# Side-chain choices at an antibody–PIN domain interface

The target was a bacterial PIN domain-containing protein.

Target sequence: MYLLDTDHISILDRGGQQAQQLLKKLAAITSSEVATTIITYEEQMRGWLSYIAKTSSIETQVVAYRRLEKHLANYRTIPIVGFDEKAGQVFQELRVTYPRLGSMDLKIAAISMVNQAILLTRNLSDFGQIAGLRAEDWTITGN

Starting antibody Fv, numbered sequentially along each chain: VH: QVQLVQSGAEVKKPGASVKVSCKAFGYISLFELFHWVRQAPGQGLEWVGWINIEIDVTNYAQKFQGRVTMTRDTSISTAYMELSRLRSDDTAVYYCARSYNFKNRGLIWGQGTMVTVSS VL: DIQMTQSPSSVSASVGDRVTIACRASESIRNRLNWYQQRPGKAPQLLIYAASRLKSGVPSRFSGSGSGTDFTLTINSLQPEDFATYYCQQGRKDPLTFGGGTKLEIK

Structure prediction before any mutation:
């Protein structure tokens, strides 16, 4: 199982050559499922709610809500892995071992570890510290 | 559930090109693929390729490489398939089909477009 | 390319009969096997995805089984509307490939 972090989904949403290369890599996977986490959904939703709260005109509000509907459509069409009791237990252990890492990152790591997944993320500096977590950055082109 | 509506039937001469449209209703996800599949009269189903409308990535069956082009217009949620240098054995119903699940690729089909190639 | 072999090519059956259609992949496709029903002059319609999962709105008399290379569609207690052509399709690799079809005819 491969789990997309927020940065990988954001690259697909931005479009362009980076998104095209990432989608081609994801489409070529034949051995595993592709999913994201409920924590990734929470993180993007907080960003969109903040953006909507800053809009002042009806015109900008209409655009903001249309973008929110688009994000809903994306999360309806990719499998989402939840934060269950097993992930909660792993998260508590990770929080003790890595007290300087952010709680949302540790929840993502816990979900990934419980599901024996590979986390696709650009944040290898943080996730790379976690023993037993497999993390890769698929946004790097042409190396 | 998304409805797919395709353009009307076409009659073409050998050597011509045909462009078939497929309009989707509702929002289109970053993870959705729009497939084209054809069926010659009395024959089975043959995959032509897919396009991801939102990211503009295509993948074509080798048989159609160099003759097929898939494009889109995101402003009207429409995918296109153009087939060039038509031959009589290109006569078929051309279906567009949408998959929701990125990996299991179960298809939800449009109504089909009959393309007849005759001299 | 993954070749899909479907058998039989045709079946004659009566209303109320049980029919089994087989589909074989040339290599493992795990559970990425879909079944379609096509009525004459109509587009194919998805019946079963992921080998055994019934699409919403499809009658429970349809069932799918199998994994790896060997798959089966079963129709219990045939109804008049079930006389159609059935296709299997693998969704594991591009190009997507289909079985040759099974025409189910009234006896």
């Amino acid at each position: 199982m491969y789990l997309l972090d927020t940065d990988h989904i954001s690259i697909l949403d931005r479009g362009g050559q980076q998104a095209q290369q990432l989608l081609k890599k994801l489409a070529a996977i034949t051995s595993s499922e592709v999913a994201t986490t409920i924590i990734t959904y929470e993180e993007q939703m907080r960003g969109w709610l903040s953006y909507i709260a800053k809009t002042s005109s009806i015109e900008t509000q209409v655009v903001a809500y249309r973008r929110l509907e688009k994000h809903l459509a994306n999360y309806r069409t990719i499998p989402i892995v939840g934060f269950d009791e097993k992930a909660g237990q792993v998260f508590q252990e990770l929080r003790v071992t890595y007290p300087r890492l952010g709680s949302m990152d540790l929840k993502i790591a816990a979900i990934s570890m419980v599901n024996q997944a590979i986390l696709l993320t650009r944040n290898l500096s943080d996730f790379g510290q976690i023993a037993g977590l497999r993390a890769e950055d698929w946004t790097i082109t042409g190396n | 559930q998304v409805q797919l509506v395709q353009s009307g039937a076409e009659v073409k001469k050998p050597g011509a090109s045909v462009k078939v449209s497929c309009k989707a209703f509702g929002y289109i996800s970053l993870f959705e693929l729009f497939h084209w599949v054809r069926q010659a009269p009395g024959q089975g189903l043959e995959w032509v390729g897919w396009i991801n409308i939102e990211i503009d990535v295509t993948n074509y069956a080798q048989k159609f490489q160099g003759r097929v082009t898939m494009t889109r217009d995101t402003s009207i949620s429409t995918a296109y398939m153009e087939l060039s240098r038509l031959r009589s054995d290109d006569t078929a119903v051309y279906y567009c089909a949408r998959s929701y699940n990125f990996k299991n690729r179960g298809l939800i089909w449009g109504q089909g477009t009959m393309v007849t190639v005759s001299s | 390319d993954i070749q899909m072999t479907q058998s039989p090519s045709s079946v004659s059956a009566s209303v109320g009969d049980r029919v089994t259609i087989a589909c074989r992949a040339s290599e493992s496709i795990r559970n990425r096997l879909n079944w379609y029903q096509q009525r004459p002059g109509k587009a194919p319609q998805l019946l079963i995805y992921a080998a055994s999962r019934l699409k919403s709105g499809v009658p429970s008399r349809f069932s799918g089984s199998g994994s790896g290379t060997d798959f089966t569609l079963t129709i219990n207690s045939l109804q008049p509307e079930d006389f159609a052509t059935y296709y299997c399709q693998q969704g594991r690799k591009d190009p997507l490939t289909f079985g040759g079809g099974t025409k189910l005819e009234i006896k």

All structures and binding outcomes here were computed predictions, not measurements.

## The heavy-chain loops and the light-chain edge

Round 1 tried heavy Phe31→Trp + heavy Phe102→Val. Heavy Phe31 had rested against target Leu12, Asn74 and Ile78, and heavy Phe102 against target Leu26 and Val34. Compared with the start, the variant was predicted to be a far poorer binder and was dropped. It could not be placed reliably on the target. Enlarging one ring while removing the other may have spoiled the hydrophobic fit.

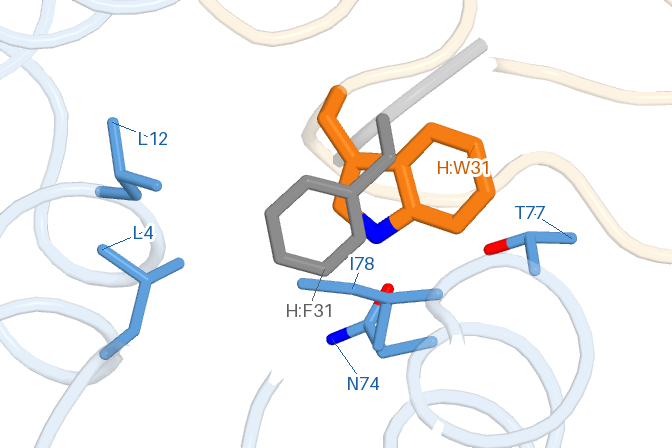
Heavy Phe31→Trp, laid onto the earlier pose, with the old side chain gray, the new one orange, and target Leu4, Leu12, Asn74, Thr77 and Ile78 blue. In every panel, a dashed line is a polar contact in that particular model; some don't hold up in repeat predictions, and the text doesn't count them.

Round 2 tried heavy Leu30→Ile + heavy Ile55→Leu. Heavy Leu30 had touched target Leu12, Asp13 and Asn74, and heavy Ile55 had touched target Leu12, Ala19, Gln20 and Leu23. With these edits, binding was expected to improve, and the variant became the working design. Heavy Ile30 kept the same partners, including a backbone hydrogen bond to target Asn74. Target Gln20 lost its packing with heavy residue 55 and its hydrogen bond with heavy Asp56. These contacts did not explain the gain.

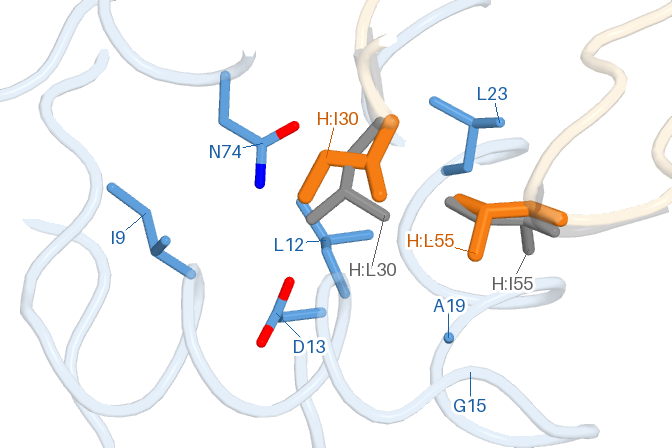
Heavy Leu30→Ile + heavy Ile55→Leu beside target Leu12, Asp13, Ala19, Leu23 and Asn74.

Round 3 tried heavy Leu55→Ile + light Arg92→Tyr. Heavy Leu55 had lain against target Leu12, Ala19 and Leu23, while light Arg92 had hydrogen-bonded to the backbone of target Thr30. The antibody was predicted to bind more tightly, and both edits were kept. The lost contacts with target Gln20 returned, and light Tyr92 kept the hydrogen bond while also leaning on target Thr30. Fuller packing at either site could have helped.

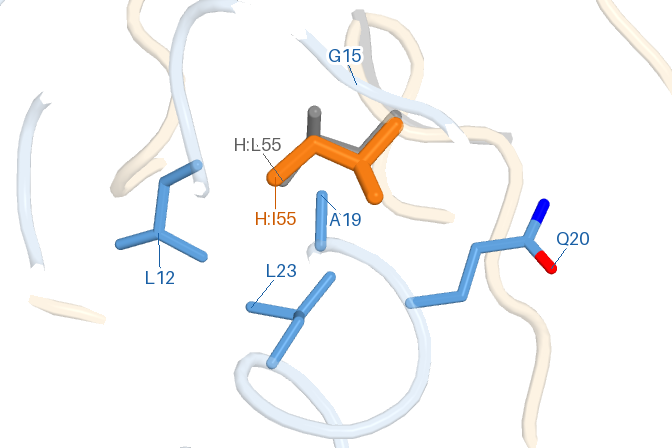
Heavy Leu55→Ile among target Leu12, Ala19, Gln20 and Leu23.

Round 4 tried heavy Ile55→Leu + heavy Arg105→Glu. Heavy Ile55 had covered target Leu12, Ala19, Gln20 and Leu23, whereas heavy Arg105 had only grazed target Glu33 and Pro79. What followed for computed binding was little net effect, so the working design stayed. Heavy Leu55 lost packing with target Leu12 and Gln20, and heavy Glu105 found no steady partner. Taken with the preceding rounds, this suggested that heavy position 55 tolerated either isomer.

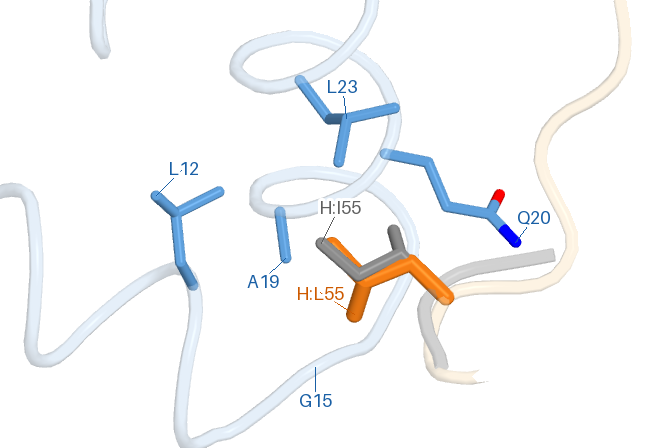
Heavy Ile55→Leu near target Leu12, Ala19, Gln20 and Leu23.

## Heavy CDR1 and CDR3 against the target helices

Round 5 tried heavy Tyr27→Lys + heavy Asn101→Leu. Heavy Tyr27 had touched target Glu69 and Lys70, hydrogen-bonding to the glutamate. Heavy Asn101 had met target Pro79 and hydrogen-bonded to target Glu33 and the backbones of Val34 and Thr77. The predicted effect was a tighter hold, and both edits were carried forward.

Heavy Lys27 formed a salt bridge with target Glu69, and heavy Leu101 lay against different partners, target Leu23 and Ala27. Further along the loop, heavy Phe102 reached target Ile78, and heavy Lys103 gained target Thr77 and the Arg76 backbone. Charge pairing and hydrophobic burial were both plausible causes, though neither was isolated.

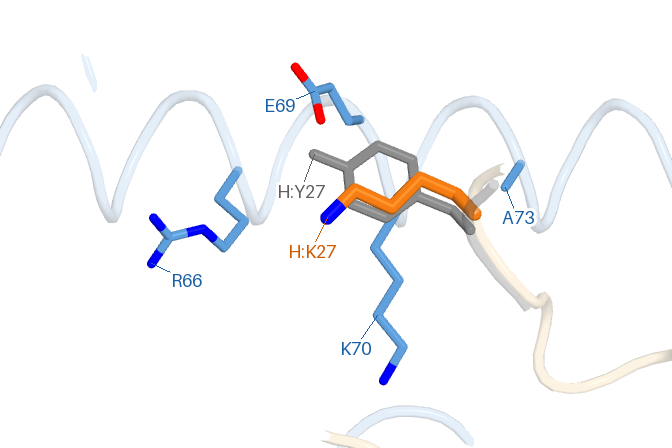
Heavy Tyr27→Lys beside target Arg66, Glu69, Lys70 and Ala73.

Round 6 tried heavy Glu32→Tyr + heavy Leu101→Ile. Heavy Glu32 had touched target Thr77, and heavy Leu101 had covered target Leu23 and Ala27. With both edits present, the modelled hold loosened greatly, and neither was kept. Heavy Tyr32 still met target Thr77, while heavy Ile101 traded target Ala27 for Leu26. Heavy Lys27, Ser29 and Phe31 all lost contacts, suggesting that the bulky tyrosine or the reshaped CDR3 had disturbed CDR1.

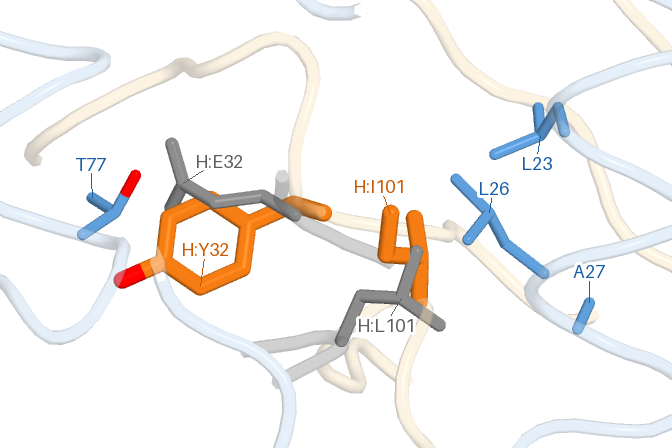
Heavy Glu32→Tyr + heavy Leu101→Ile with target Leu23, Leu26, Ala27 and Thr77.

Round 7 tried heavy Ile30→Val + heavy Phe31→His. Heavy Ile30 had touched target Leu12, Asp13 and Asn74, and heavy Phe31 had nestled among target Leu4, Leu12, Asn74, Thr77 and Ile78. Against the working design, the variant was predicted to be a much poorer binder and was discarded. Heavy Val30 retained only its backbone hydrogen bond. Heavy His31 hydrogen-bonded to target Asn74 and Thr77 but left both leucines. The new polar bonds apparently could not replace the lost hydrophobic contact.

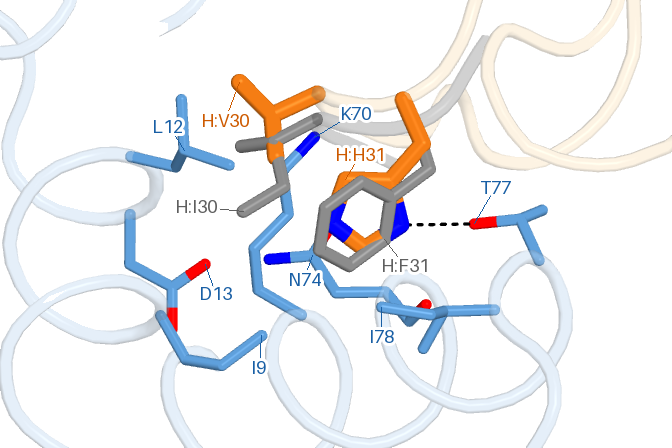
Heavy Ile30→Val + heavy Phe31→His near target Leu12, Asp13, Asn74, Thr77 and Ile78.

## The first loop of each chain

Round 8 tried heavy Phe31→Ser + light Arg30→Phe. Heavy Phe31 had occupied the patch around target Leu4, Leu12 and Ile78. Light Arg30 had formed a salt bridge with target Glu33 and hydrogen bonds to the backbones of target Thr30 and Ser31. Binding was expected to be severely compromised, so the working design stood. No dependable bound arrangement emerged. Losing the ring's burial, the arginine's polar bonds, or both probably accounted for this.

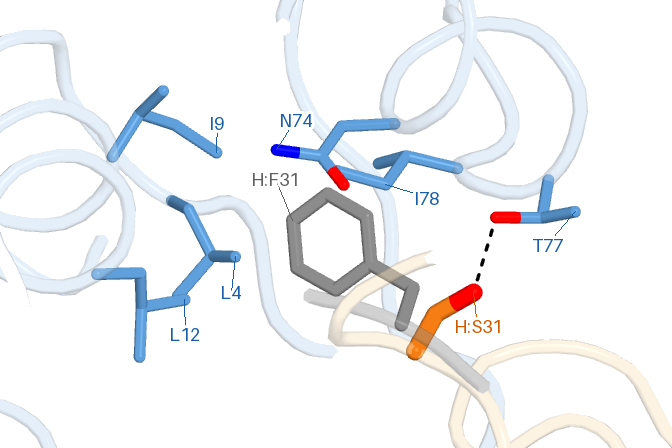
Heavy Phe31→Ser with target Leu4, Ile9, Leu12, Asn74, Thr77 and Ile78.

Round 9 tried heavy Ile30→His + light Arg30→Tyr. The isoleucine had sat against target Leu12, Asp13 and Asn74, and the arginine had engaged target Thr30, Ser31 and Glu33. The antibody was predicted to bind less tightly, and the edits were dropped. Heavy His30 kept its neighbours and added hydrogen bonds to target Asp13 and Asn74. Light Tyr30 merely brushed target Ser31, and light Arg32 also lost its salt bridge to target Glu33. Lost charge pairing, or the cost of burying a polar ring, may have outweighed the added bonds.

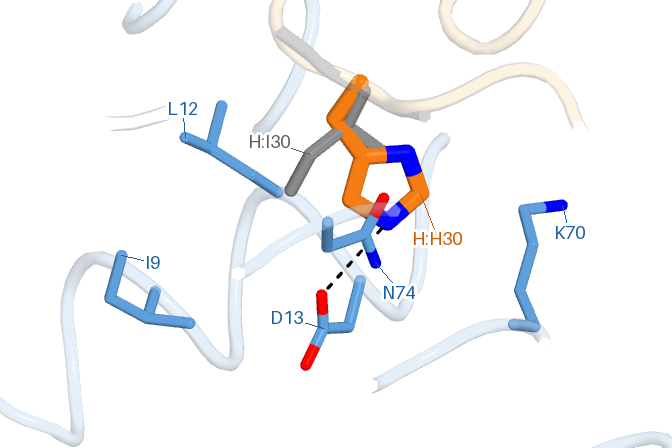
Heavy Ile30→His beside target Ile9, Leu12, Asp13, Lys70 and Asn74.

## The surfaces around target Leu23 and Thr77

Round 10 tried heavy Ser29→Tyr + heavy Leu101→His. Heavy Ser29 had fitted against target Ala73, Asn74 and Thr77, hydrogen-bonding to the threonine, and heavy Leu101 had touched target Leu23 and Ala27. The computed effect was a far looser hold, and the variant was set aside. Its position on the target was too uncertain to assign contacts. Tyrosine may have crowded the helix, and histidine may have suited the nonpolar patch poorly.

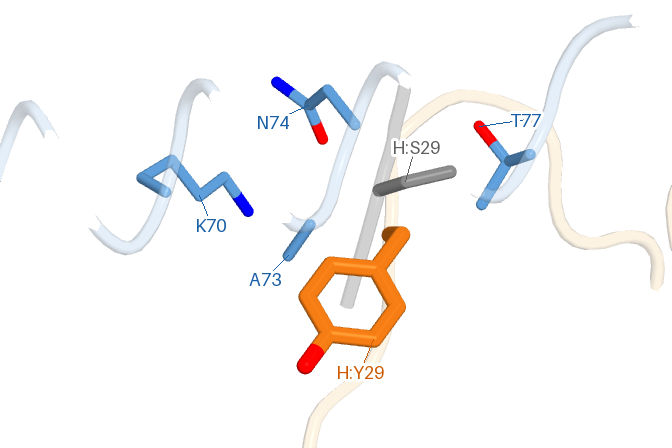
Heavy Ser29→Tyr near target Lys70, Ala73, Asn74 and Thr77.

Round 11 tried heavy Asn52→Ile + heavy Lys103→Arg. Heavy Asn52 had touched target Leu23. Heavy Lys103 had stretched along target Thr77, Ile78 and Pro79 and hydrogen-bonded to the Arg76 backbone. The predicted hold loosened sharply, and neither edit was retained. Heavy Ile52 still met target Leu23, but nearby heavy Trp50 lost target Ala27, and heavy Ile55 lost target Leu12. Heavy Arg103 bonded to the backbone of target Ile78 and lay only against Pro79. Either edit may have unsettled its loop.

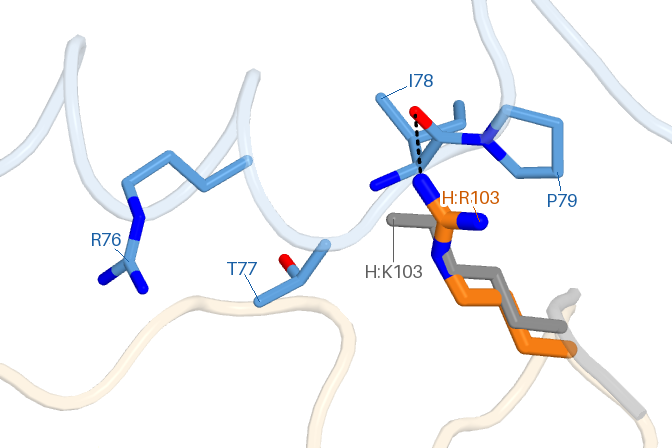
Heavy Lys103→Arg beside target Arg76, Thr77, Ile78 and Pro79.

Round 12 tried heavy Ser29→His + heavy Lys103→Leu. The serine had hydrogen-bonded to target Thr77, and the lysine to the backbone of target Arg76. With these edits in place, the hold was expected to weaken, so the working design stayed. Both replacements preserved much of the packing, but neither hydrogen bond survived, and heavy Phe31 lost target Leu4 and Asn74. Those bonds may have helped seat the loops.

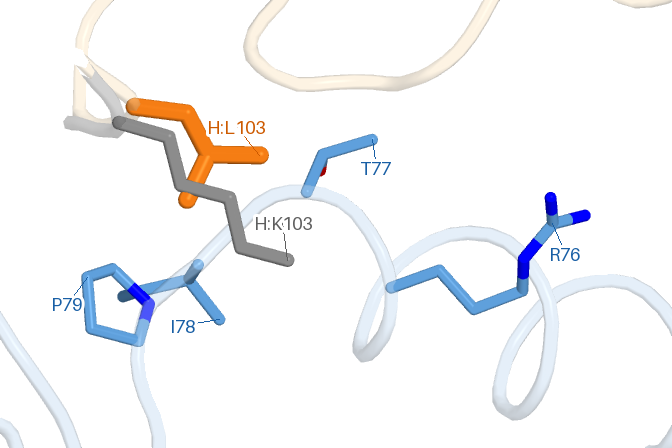
Heavy Lys103→Leu along target Arg76, Thr77, Ile78 and Pro79.

Round 13 tried heavy Leu101→Ile + light Tyr92→Arg. The leucine had spanned target Leu23 and Ala27, and the tyrosine had leaned on target Thr30. The variant was predicted to be a poorer binder and was not kept. Heavy Ile101 reached only target Leu23, light Arg92 made scant contact, and the light-chain salt bridges to target Glu33 disappeared. As in round 6, isoleucine missed target Ala27, perhaps because it branches closer to the backbone than leucine.

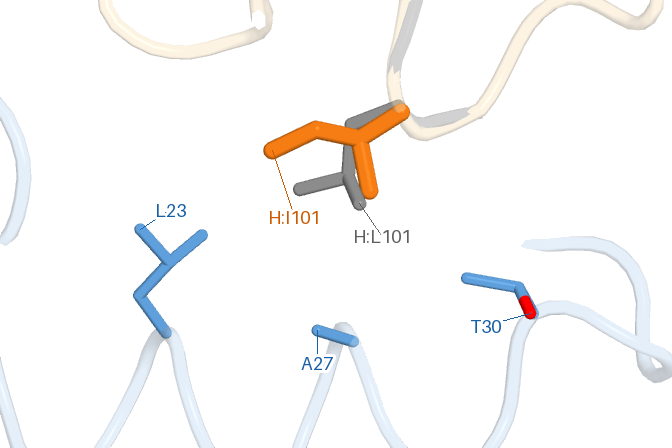
Heavy Leu101→Ile near target Leu23, Ala27 and Thr30.

Round 14 tried heavy Phe31→Trp + heavy Lys103→Arg. The phenylalanine had contacted target Leu4, Leu12, Asn74, Thr77 and Ile78, and the lysine had followed target Arg76 through Pro79. Binding was expected to suffer, and the edits were dropped. Heavy Trp31 added target Ile9 and a hydrogen bond to the Asn74 backbone, but heavy Ser29, Ile30 and Glu32 lost contacts. Heavy Arg103 left its site for the backbone of target Ala27. The larger ring may have displaced its neighbours, while arginine again failed to reproduce lysine's fit.

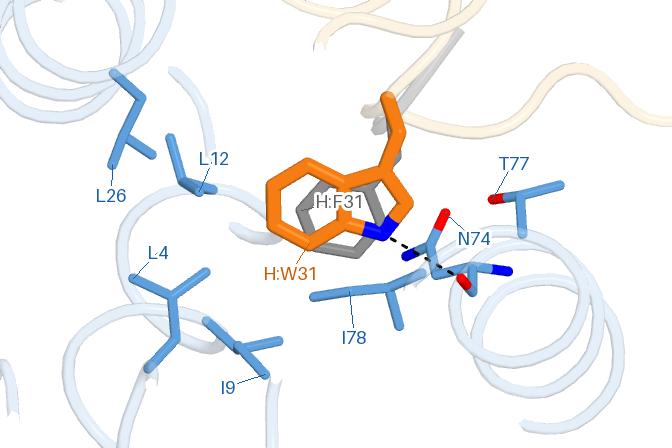
Heavy Phe31→Trp among target Leu4, Ile9, Leu12, Asn74, Thr77 and Ile78.

## The whole interface

The best design came from round 5 and was predicted to bind far better than the start. It carried heavy Tyr27→Lys + heavy Leu30→Ile + heavy Asn101→Leu + light Arg92→Tyr.

Final sequence: VH: QVQLVQSGAEVKKPGASVKVSCKAFGKISIFELFHWVRQAPGQGLEWVGWINIEIDVTNYAQKFQGRVTMTRDTSISTAYMELSRLRSDDTAVYYCARSYLFKNRGLIWGQGTMVTVSS VL: DIQMTQSPSSVSASVGDRVTIACRASESIRNRLNWYQQRPGKAPQLLIYAASRLKSGVPSRFSGSGSGTDFTLTINSLQPEDFATYYCQQGYKDPLTFGGGTKLEIK

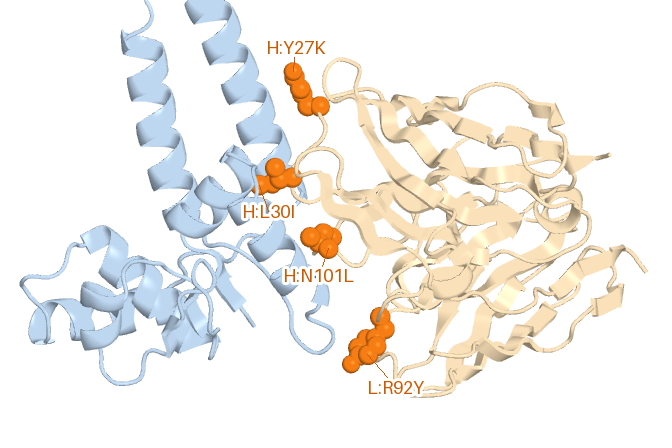
The final complex, with the target pale blue, the antibody pale orange, and side chains differing from the start as orange spheres.

Because edits came in pairs, preferences at single positions remained inferences. The predictions favored a hydrophobic centre: heavy Ile30 and Phe31 around target Leu12, heavy Leu101 over target Leu23 and Ala27, and heavy Phe102 against target Leu26, Val34 and Ile78. Heavy position 55 appeared to accept isoleucine or leucine.

Around that centre, they favored positive charges facing acids, with heavy Lys27 at target Glu69 and light Arg30 and Arg32 at target Glu33. They also favored small, polar heavy Ser29 at target Thr77, flexible heavy Lys103 reaching the target Arg76 backbone, and aromatic light Tyr92 on target Thr30.

Predicted binding fell in variants that replaced heavy Phe31, Leu101 or Lys103, enlarged heavy Ser29, made heavy Ile30 shorter or polar, or removed the charge of light Arg30. Tyrosine at heavy 32 and isoleucine at heavy 52 were also suspect. Overall, the predictions favored preserving close hydrophobic fit and salt bridges over adding hydrogen bonds at their expense.